Biochemist: The target is a bacterial DUF4325 domain-containing protein: MVIKITDHVTRCHTNNDGEKIFNLIKPLIDKGNKVELSFNGIDSITSSFVNSAFIELLQYFEFSHIRSRLNFISTNKSINQIIRKRFKFETEDRQKLELREAI

The starting nanobody, numbered sequentially along its chain, is: QVQLVESGGGLVQAGGSLRLSCAASGSTSNIALMGWYRQAPGKQRELVATISITGSTYYADSVKGRFTISRDNAKNTVYLQMNSLKPEDTAVYYCRHRVRVGDGFIDYWGQGTQVTVSS

Structure prediction before any mutation:
């Protein structure tokens, strides 16, 4: 299933923008659907958008499950880097930081 | 700041059943996603089952139909009912709780409980 982001929001900047996308994709992932999310018409995104749209999925699903069900298409290098960096921090780097402080 | 203690592991014959428990203590108000992982000798730790705060469940294909995850919110405890056990289910089973921290999450892990399925 392909969902075009520009059919639902005009830009990917705010937490509210991200929440709208989250509300579309979370139920589909719950059902086990594969979702292709198209960034066609989107040149840049923010961390606020990524947090509310995608990082929030970690409350409900394992990262491996998200990766197997959600695919980003028609992106660019900047979009890919922001998404990848945010997931890496939340699934890897934050965890390492907590371990150091637990000594 | 969440401590997790697994129990219920042990030795069982193939075809048998075990029920694992994972009790959470400490700062438990922000627990989001709960689950079970397992690790056999020489293999990577693998996901077995998860249950979200809203009750949605997910199972690895290798355990579907045989294992059931459930939770008791009043006791901050998650369970794994393991039926029709096979020797390939032999592993250390780890409880994991995902806890909200700011805009993201942190995973806390138990120390593990051994499950051994003899043929």
């Amino acid at each position: 299933m392909v969902i075009k982001i520009t059919d639902h929001v005009t830009r990917c900047h705010t937490n509210n923008d991200g929440e709208k996308i989250f509300n579309l994709i979370k139920p589909l992932i719950d059902k086990g659907n594969k979702v292709e999310l198209s960034f066609n018409g989107i040149d840049s995104i923010t961390s606020s958008f990524v947090n509310s749209a995608f990082i929030e999925l970690l409350q409900y699903f394992e990262f491996s499950h998200i990766r197997s069900r959600l695919n980003f298409i028609s992106t660019n290098k900047s979009i890919n880097q922001i998404i990848r960096k945010r997931f890496k921090f939340e699934t890897e780097d934050r965890q390492k930081l907590e371990l150091r402080e637990a000594i | 700041q969440v401590q997790l203690v697994e129990s219920g592991g042990g030795l069982v014959q193939a075809g048998g059943s075990l029920r694992l428990s994972c009790a959470a203590s400490g700062s438990t108000s922000n627990i989001a996603l709960m689950g079970w992982y397992r690790q056999a000798p020489g293999k990577q730790r693998e996901l077995v089952a998860t249950i979200s705060i809203t009750g949605s469940t997910y199972y690895a294909d290798s355990v579907k139909g045989r294992f059931t995850i459930s939770r008791d919110n009043a006791k901050n405890t998650v369970y794994l009912q393991m039926n029709s056990l096979k020797p390939e289910d032999t592993a250390v089973y780890y409880c994991r709780h995902r806890v909200r921290v700011g805009d993201g999450f942190i995973d806390y892990w138990g120390q593990g409980t051994q499950v051994t399925v003899s043929s």

Structural biologist: All the structures and binding effects here are predicted by computation, not measured at the bench.

Biochemist: The first candidate has leucine in place of the binder's Phe105. This CDR3 residue lies against target Ile55, Leu58 and Gln59, with a backbone hydrogen bond to Glu90. What happens?

Structural biologist: Predicted affinity is far lower. The binder shifts, and leucine keeps target Leu58 and Gln59 but loses Ile55, while its backbone bonds to Gln95 instead. The smaller side chain probably cannot fill the ring's space.

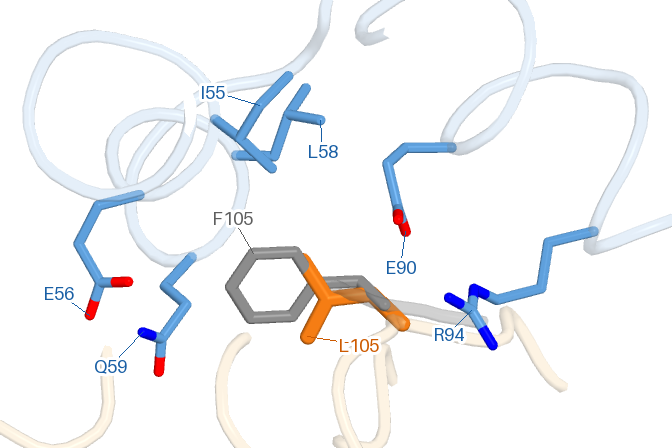
Leucine (orange) in place of Phe105 (gray), with target residues including Ile55, Leu58 and Gln59 (blue). Here and below, any dashes link polar atoms that lie close in one sampled model; only those that persist from model to model count as bonds in the text.

Biochemist: What about aspartate in place of Thr54 in CDR2, with valine in place of Asp103 in CDR3? The threonine grazes target Tyr60, and Asp103 only brushes target Asn51, Ile55 and Arg86.

Structural biologist: Computed binding goes up, and this becomes the working design. Asp54 rests against target Tyr60 and forms a salt bridge with Lys26, despite the like-charged Asp30 nearby. Val103 settles on target Asn51, and binder Phe105 adds a backbone hydrogen bond to target Gln95. Either mutation could be responsible.

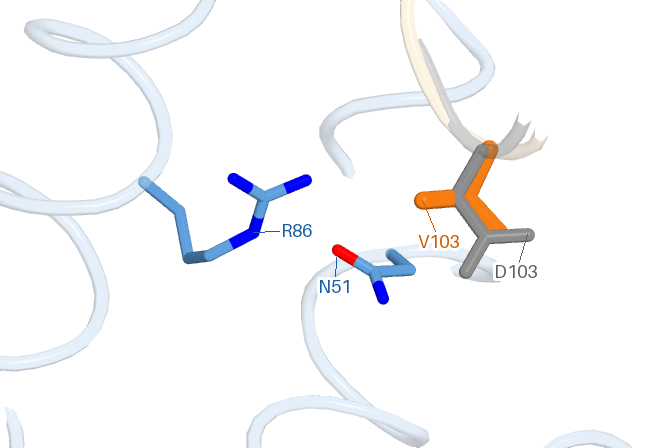
Valine in place of Asp103, with target Asn51 and Arg86.

Biochemist: Now take threonine in place of Asp54 and leucine in place of Val103, the residues contacting target Lys26, Tyr60 and Asn51.

Structural biologist: That scores below the working design. Both replacements make only glancing contact, and the salt bridge is gone. The lost contacts probably matter, though their contributions cannot be separated.

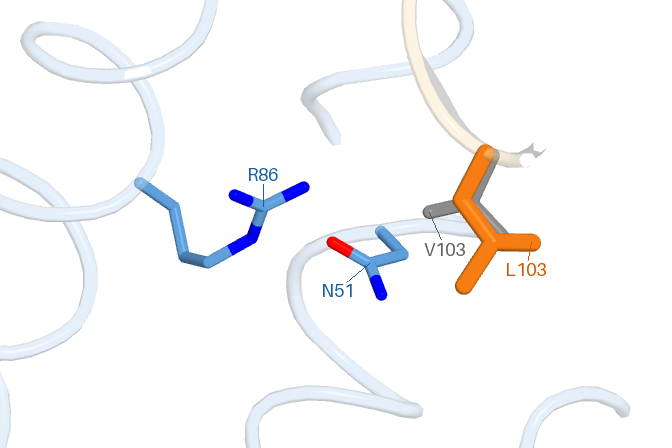
Leucine in place of Val103, with target Asn51 and Arg86.

Biochemist: How about leucine in place of Arg98, with glutamate in place of Phe105? The CDR3 arginine pairs with target Glu62 and hydrogen-bonds to the backbone of Leu58 and Phe61, while the ring covers the patch around Ile55.

Structural biologist: The pair is predicted to be severely damaging. The binder cannot be placed reliably, so its new contacts are unknown. Removing a charge partner and putting an acid on a greasy patch could both be costly.

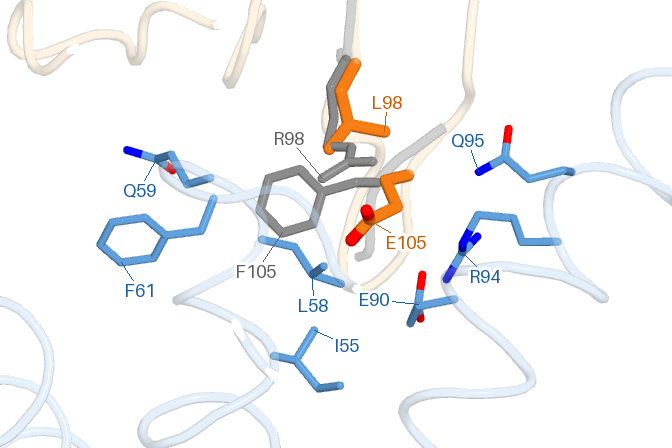
Leucine in place of Arg98 and glutamate in place of Phe105, laid onto the earlier pose, with target residues including Ile55, Leu58 and Phe61.

Biochemist: And tryptophan in place of Phe105 on that same patch, plus asparagine in place of CDR3's Asp107, whose backbone bonds to target Gln95?

Structural biologist: Predicted affinity is lower. Asn107 keeps its bond. Trp105 hydrogen-bonds to the backbone of target Ile55, but loses the packing against that residue and its own bond to Gln95. The larger ring may fit less well, or the missing charge may matter.

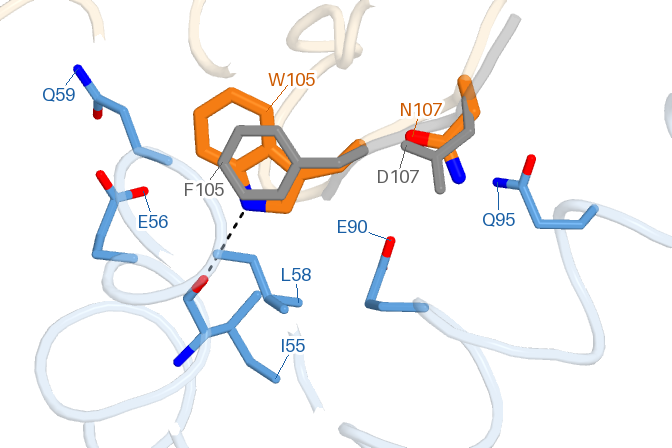
Tryptophan in place of Phe105 and asparagine in place of Asp107, with target residues including Ile55, Leu58 and Gln95.

Biochemist: Binder Val99, in CDR3, has no lasting target contact. What does threonine in its place do?

Structural biologist: Computed binding is essentially unchanged. Threonine is similar in shape and also makes no stable contact, which may explain the tolerance. Valine stays.

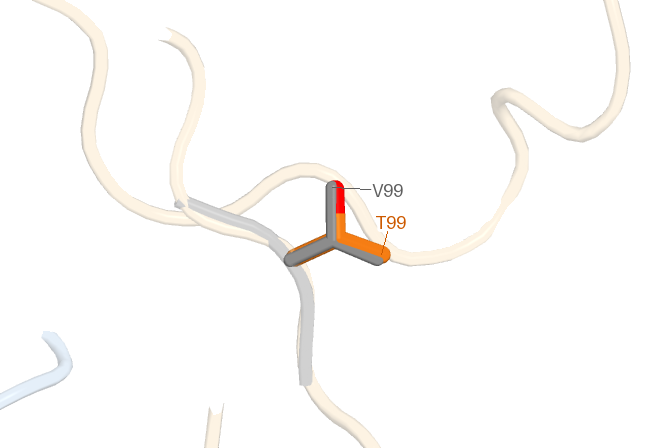
Threonine in place of Val99, with no target residue close enough to draw.

Biochemist: What about valine alone in place of Arg98, the partner of target Glu62, Leu58 and Phe61?

Structural biologist: Computed binding goes down sharply, and no dependable arrangement of the complex emerges. Presumably a short hydrocarbon cannot replace arginine's reach, charge and hydrogen bonds.

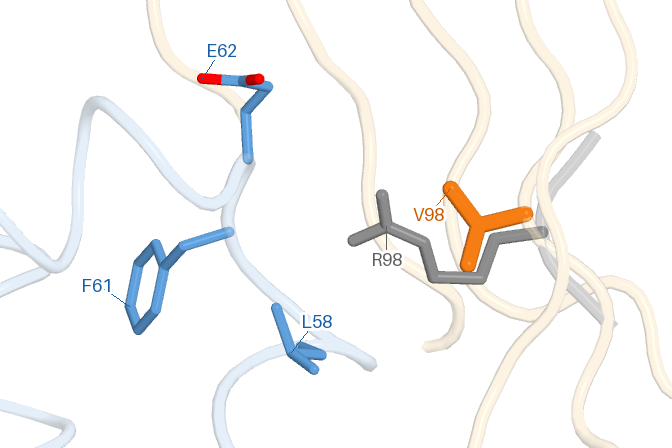
Valine in place of Arg98, with target Leu58, Phe61 and Glu62.

Biochemist: Leucine in place of Phe105 comes up again, now in the working design, where the ring still covers target Ile55, Leu58 and Gln59. How does it fare?

Structural biologist: It is computed to be unfavorable. Leucine again loses target Ile55 and the bond to Glu90, and binder Val103 leaves target Asn51. Binder Ser56 gains a hydrogen bond to target Asp30, and binder Arg100 leans on target Gln59, but these apparently do not make up for the ring.

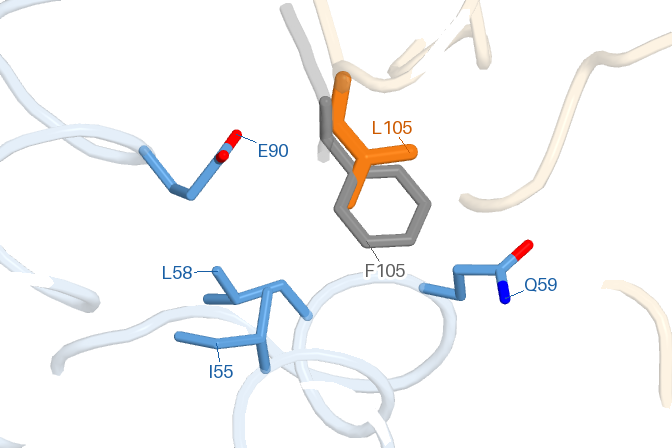
Leucine in place of Phe105, with target Ile55, Leu58, Gln59 and Glu90.

Biochemist: And serine in place of Arg98, opposite target Glu62 and the neighboring backbone?

Structural biologist: Predicted affinity is much lower. Serine makes no persistent contact, binder Thr50 and Arg96 both lose target Glu62, and binder Phe105 loses target Ile55. This suggests that the long arginine also holds the surrounding interface in position.

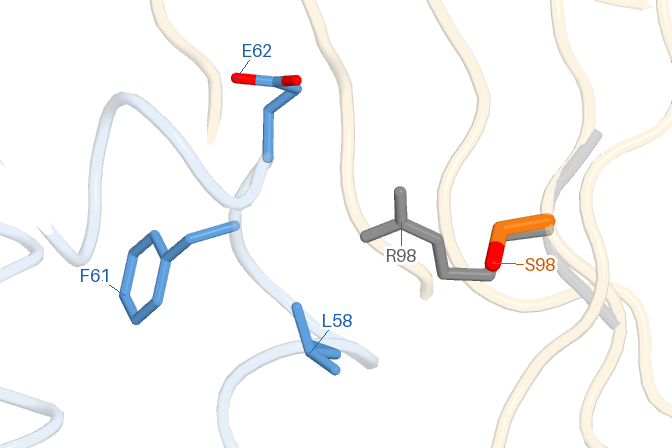
Serine in place of Arg98, with target Leu58, Phe61 and Glu62.

Biochemist: In CDR1, what comes of arginine in place of Ala32, which sits against target Gln59?

Structural biologist: It is predicted to be advantageous and joins the working design. Arg32 still lies against target Gln59, while binder Arg100 loses its hydrogen bond to that residue. Extra positive charge may suit this acidic surface, but the contacts give no clear explanation.

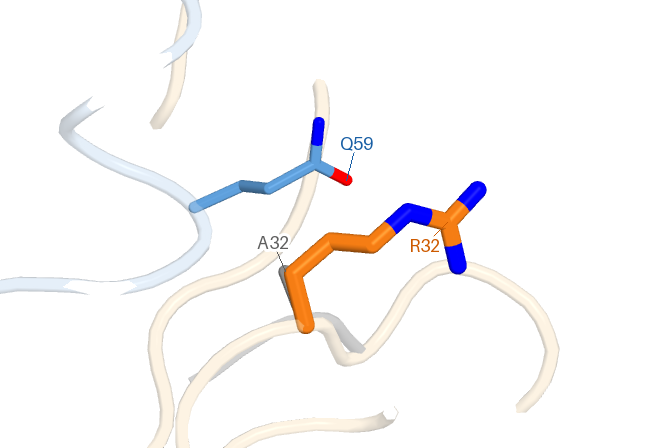
Arginine in place of Ala32, with target Gln59.

Biochemist: Next is leucine in place of Gly104, with arginine in place of Asp107. The CDR3 glycine skims target Glu90 and Arg94, and the aspartate's backbone bonds to target Gln95.

Structural biologist: This candidate scores far below the working design. Leu104 meets target Phe89, and Arg107 bonds to the backbone of target Thr91. Despite some gains elsewhere, binder Thr50, Val103 and Ile106 lose packing against target Glu62, Asn51 and Gln95, respectively. Added bulk or reversed charge may be displacing the loop.

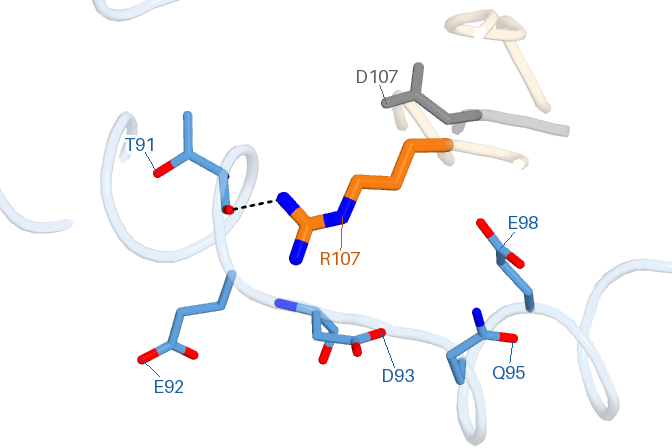
Arginine in place of Asp107, with target residues including Thr91, Gln95 and Glu98.

Biochemist: What about threonine in place of Ile53, a CDR2 residue in faint contact with target Gln59 and Tyr60?

Structural biologist: It is predicted to be tolerated, with about the same binding, and is not carried forward. Threonine has no consistent contact, so isoleucine's light touch probably contributes little.

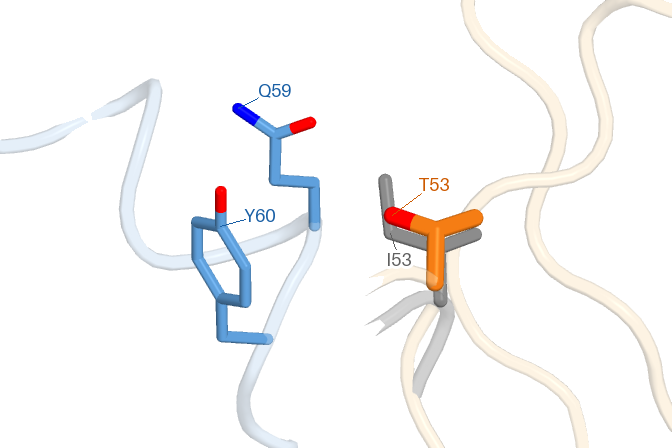
Threonine in place of Ile53, with target Gln59 and Tyr60.

Biochemist: And serine in place of Ile31, a CDR1 residue with no stable hold on the target?

Structural biologist: Predicted affinity is higher, so the working design takes it on. Serine does not engage the target either. Binder Phe105 gains packing against target Glu56, while binder Arg98 loses its packing against target Leu58. The contacts do not explain the gain, though a polar residue may suit this loop position better.

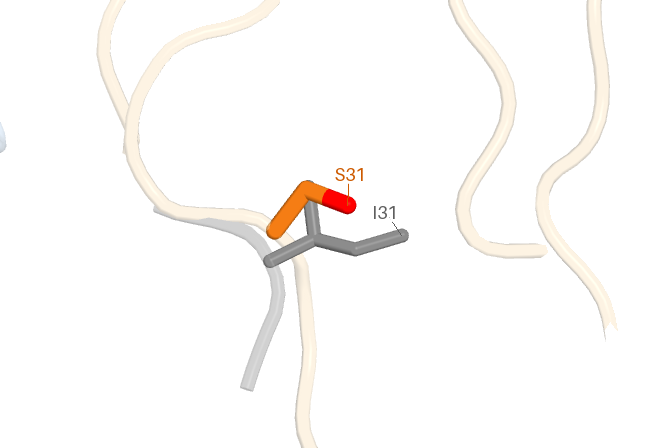
Serine in place of Ile31, with no target residue close enough to draw.

Biochemist: How does glutamine do in place of Tyr108, which just reaches target Glu98 from the end of CDR3?

Structural biologist: It scores about level with the working design, which keeps tyrosine. Glutamine finds no lasting partner, binder Tyr58 picks up target His65, and binder Phe105 loses its bond to target Glu90. The position seems peripheral.

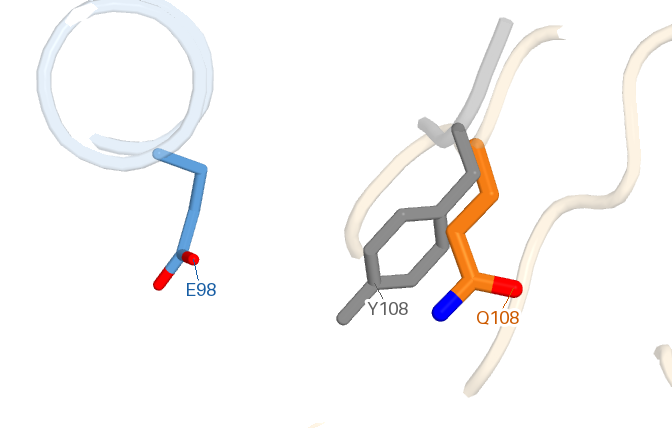
Glutamine in place of Tyr108, with target Glu98.

Biochemist: What about methionine in place of Asp107, whose contact is that backbone bond to target Gln95?

Structural biologist: Computed binding goes down. The bond survives and binder Arg98 regains packing against target Leu58, but binder Val103 loses target Asn51, and binder Phe105 loses target Glu56 and Gln95. Aspartate may help shape CDR3, which would fit the other candidates that replace it.

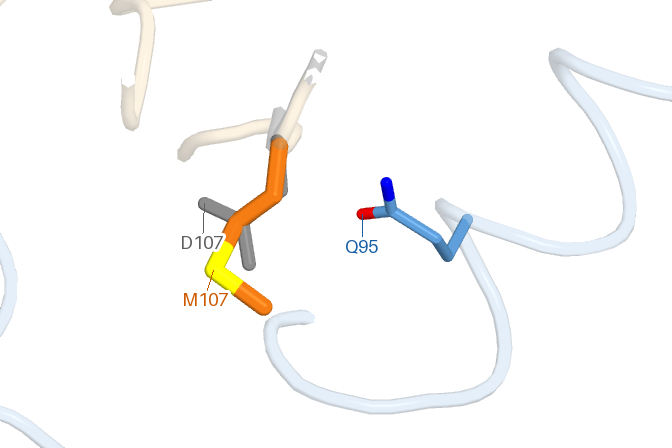
Methionine in place of Asp107, with target Gln95.

Biochemist: And tyrosine in place of Arg32, which in the current working design both lies against target Gln59 and hydrogen-bonds to it?

Structural biologist: That is computed to be unfavorable. Tyrosine keeps the packing without the hydrogen bond. Binder Tyr58 and Val101 gain contacts, but Phe105 loses target Ile55, Glu56 and Glu90. A flexible, charged side chain probably suits this spot better than a rigid ring.

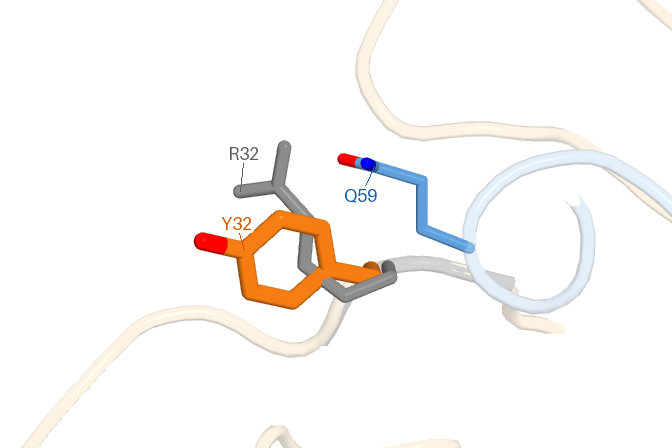
Tyrosine in place of Arg32, with target Gln59.

Biochemist: Which design comes out best overall?

Structural biologist: The one with serine in place of Ile31, arginine in place of Ala32, aspartate in place of Thr54 and valine in place of Asp103. Its predicted affinity is far higher than the starting nanobody's, and its interface is modelled with confidence. Its sequence is: QVQLVESGGGLVQAGGSLRLSCAASGSTSNSRLMGWYRQAPGKQRELVATISIDGSTYYADSVKGRFTISRDNAKNTVYLQMNSLKPEDTAVYYCRHRVRVGVGFIDYWGQGTQVTVSS

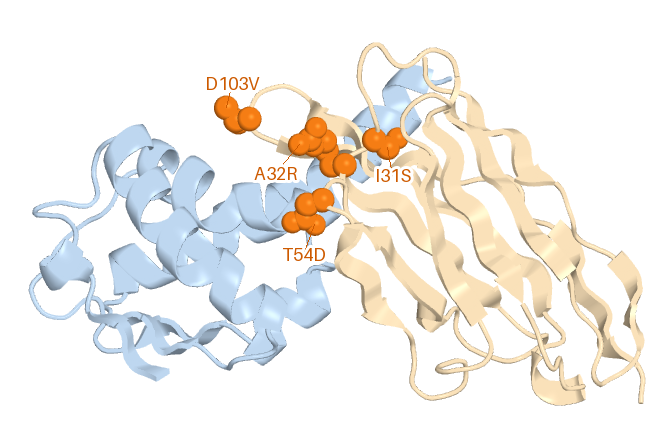
The final complex, with the target pale blue, the binder pale orange and the changed side chains as orange spheres.

Biochemist: So what does this target want from a binder?

Structural biologist: The predictions favor arginines facing its acids. Above all, that means binder Arg98, which joins Arg96 at target Glu62 and also bonds to the target backbone. Binder Arg100 pairs with target Glu56. They also favor phenylalanine at binder position 105, covering target Ile55, Leu58 and Gln59. Binder Leu33 and Ile106 supply further packing, though no candidate tests them.

Around that core, the binder is predicted to do best with arginine at 32 beside target Gln59, and a small polar serine at 31. Asp54 and Val103 are favored as a pair, meeting target Lys26 and Asn51.

The predictions argue against shorter, uncharged residues at binder position 98, leucine at 105, tyrosine at 32 and replacing Asp107. Glutamate or tryptophan at 105 and leucine at 104 are also suspect, though each appears only alongside another mutation.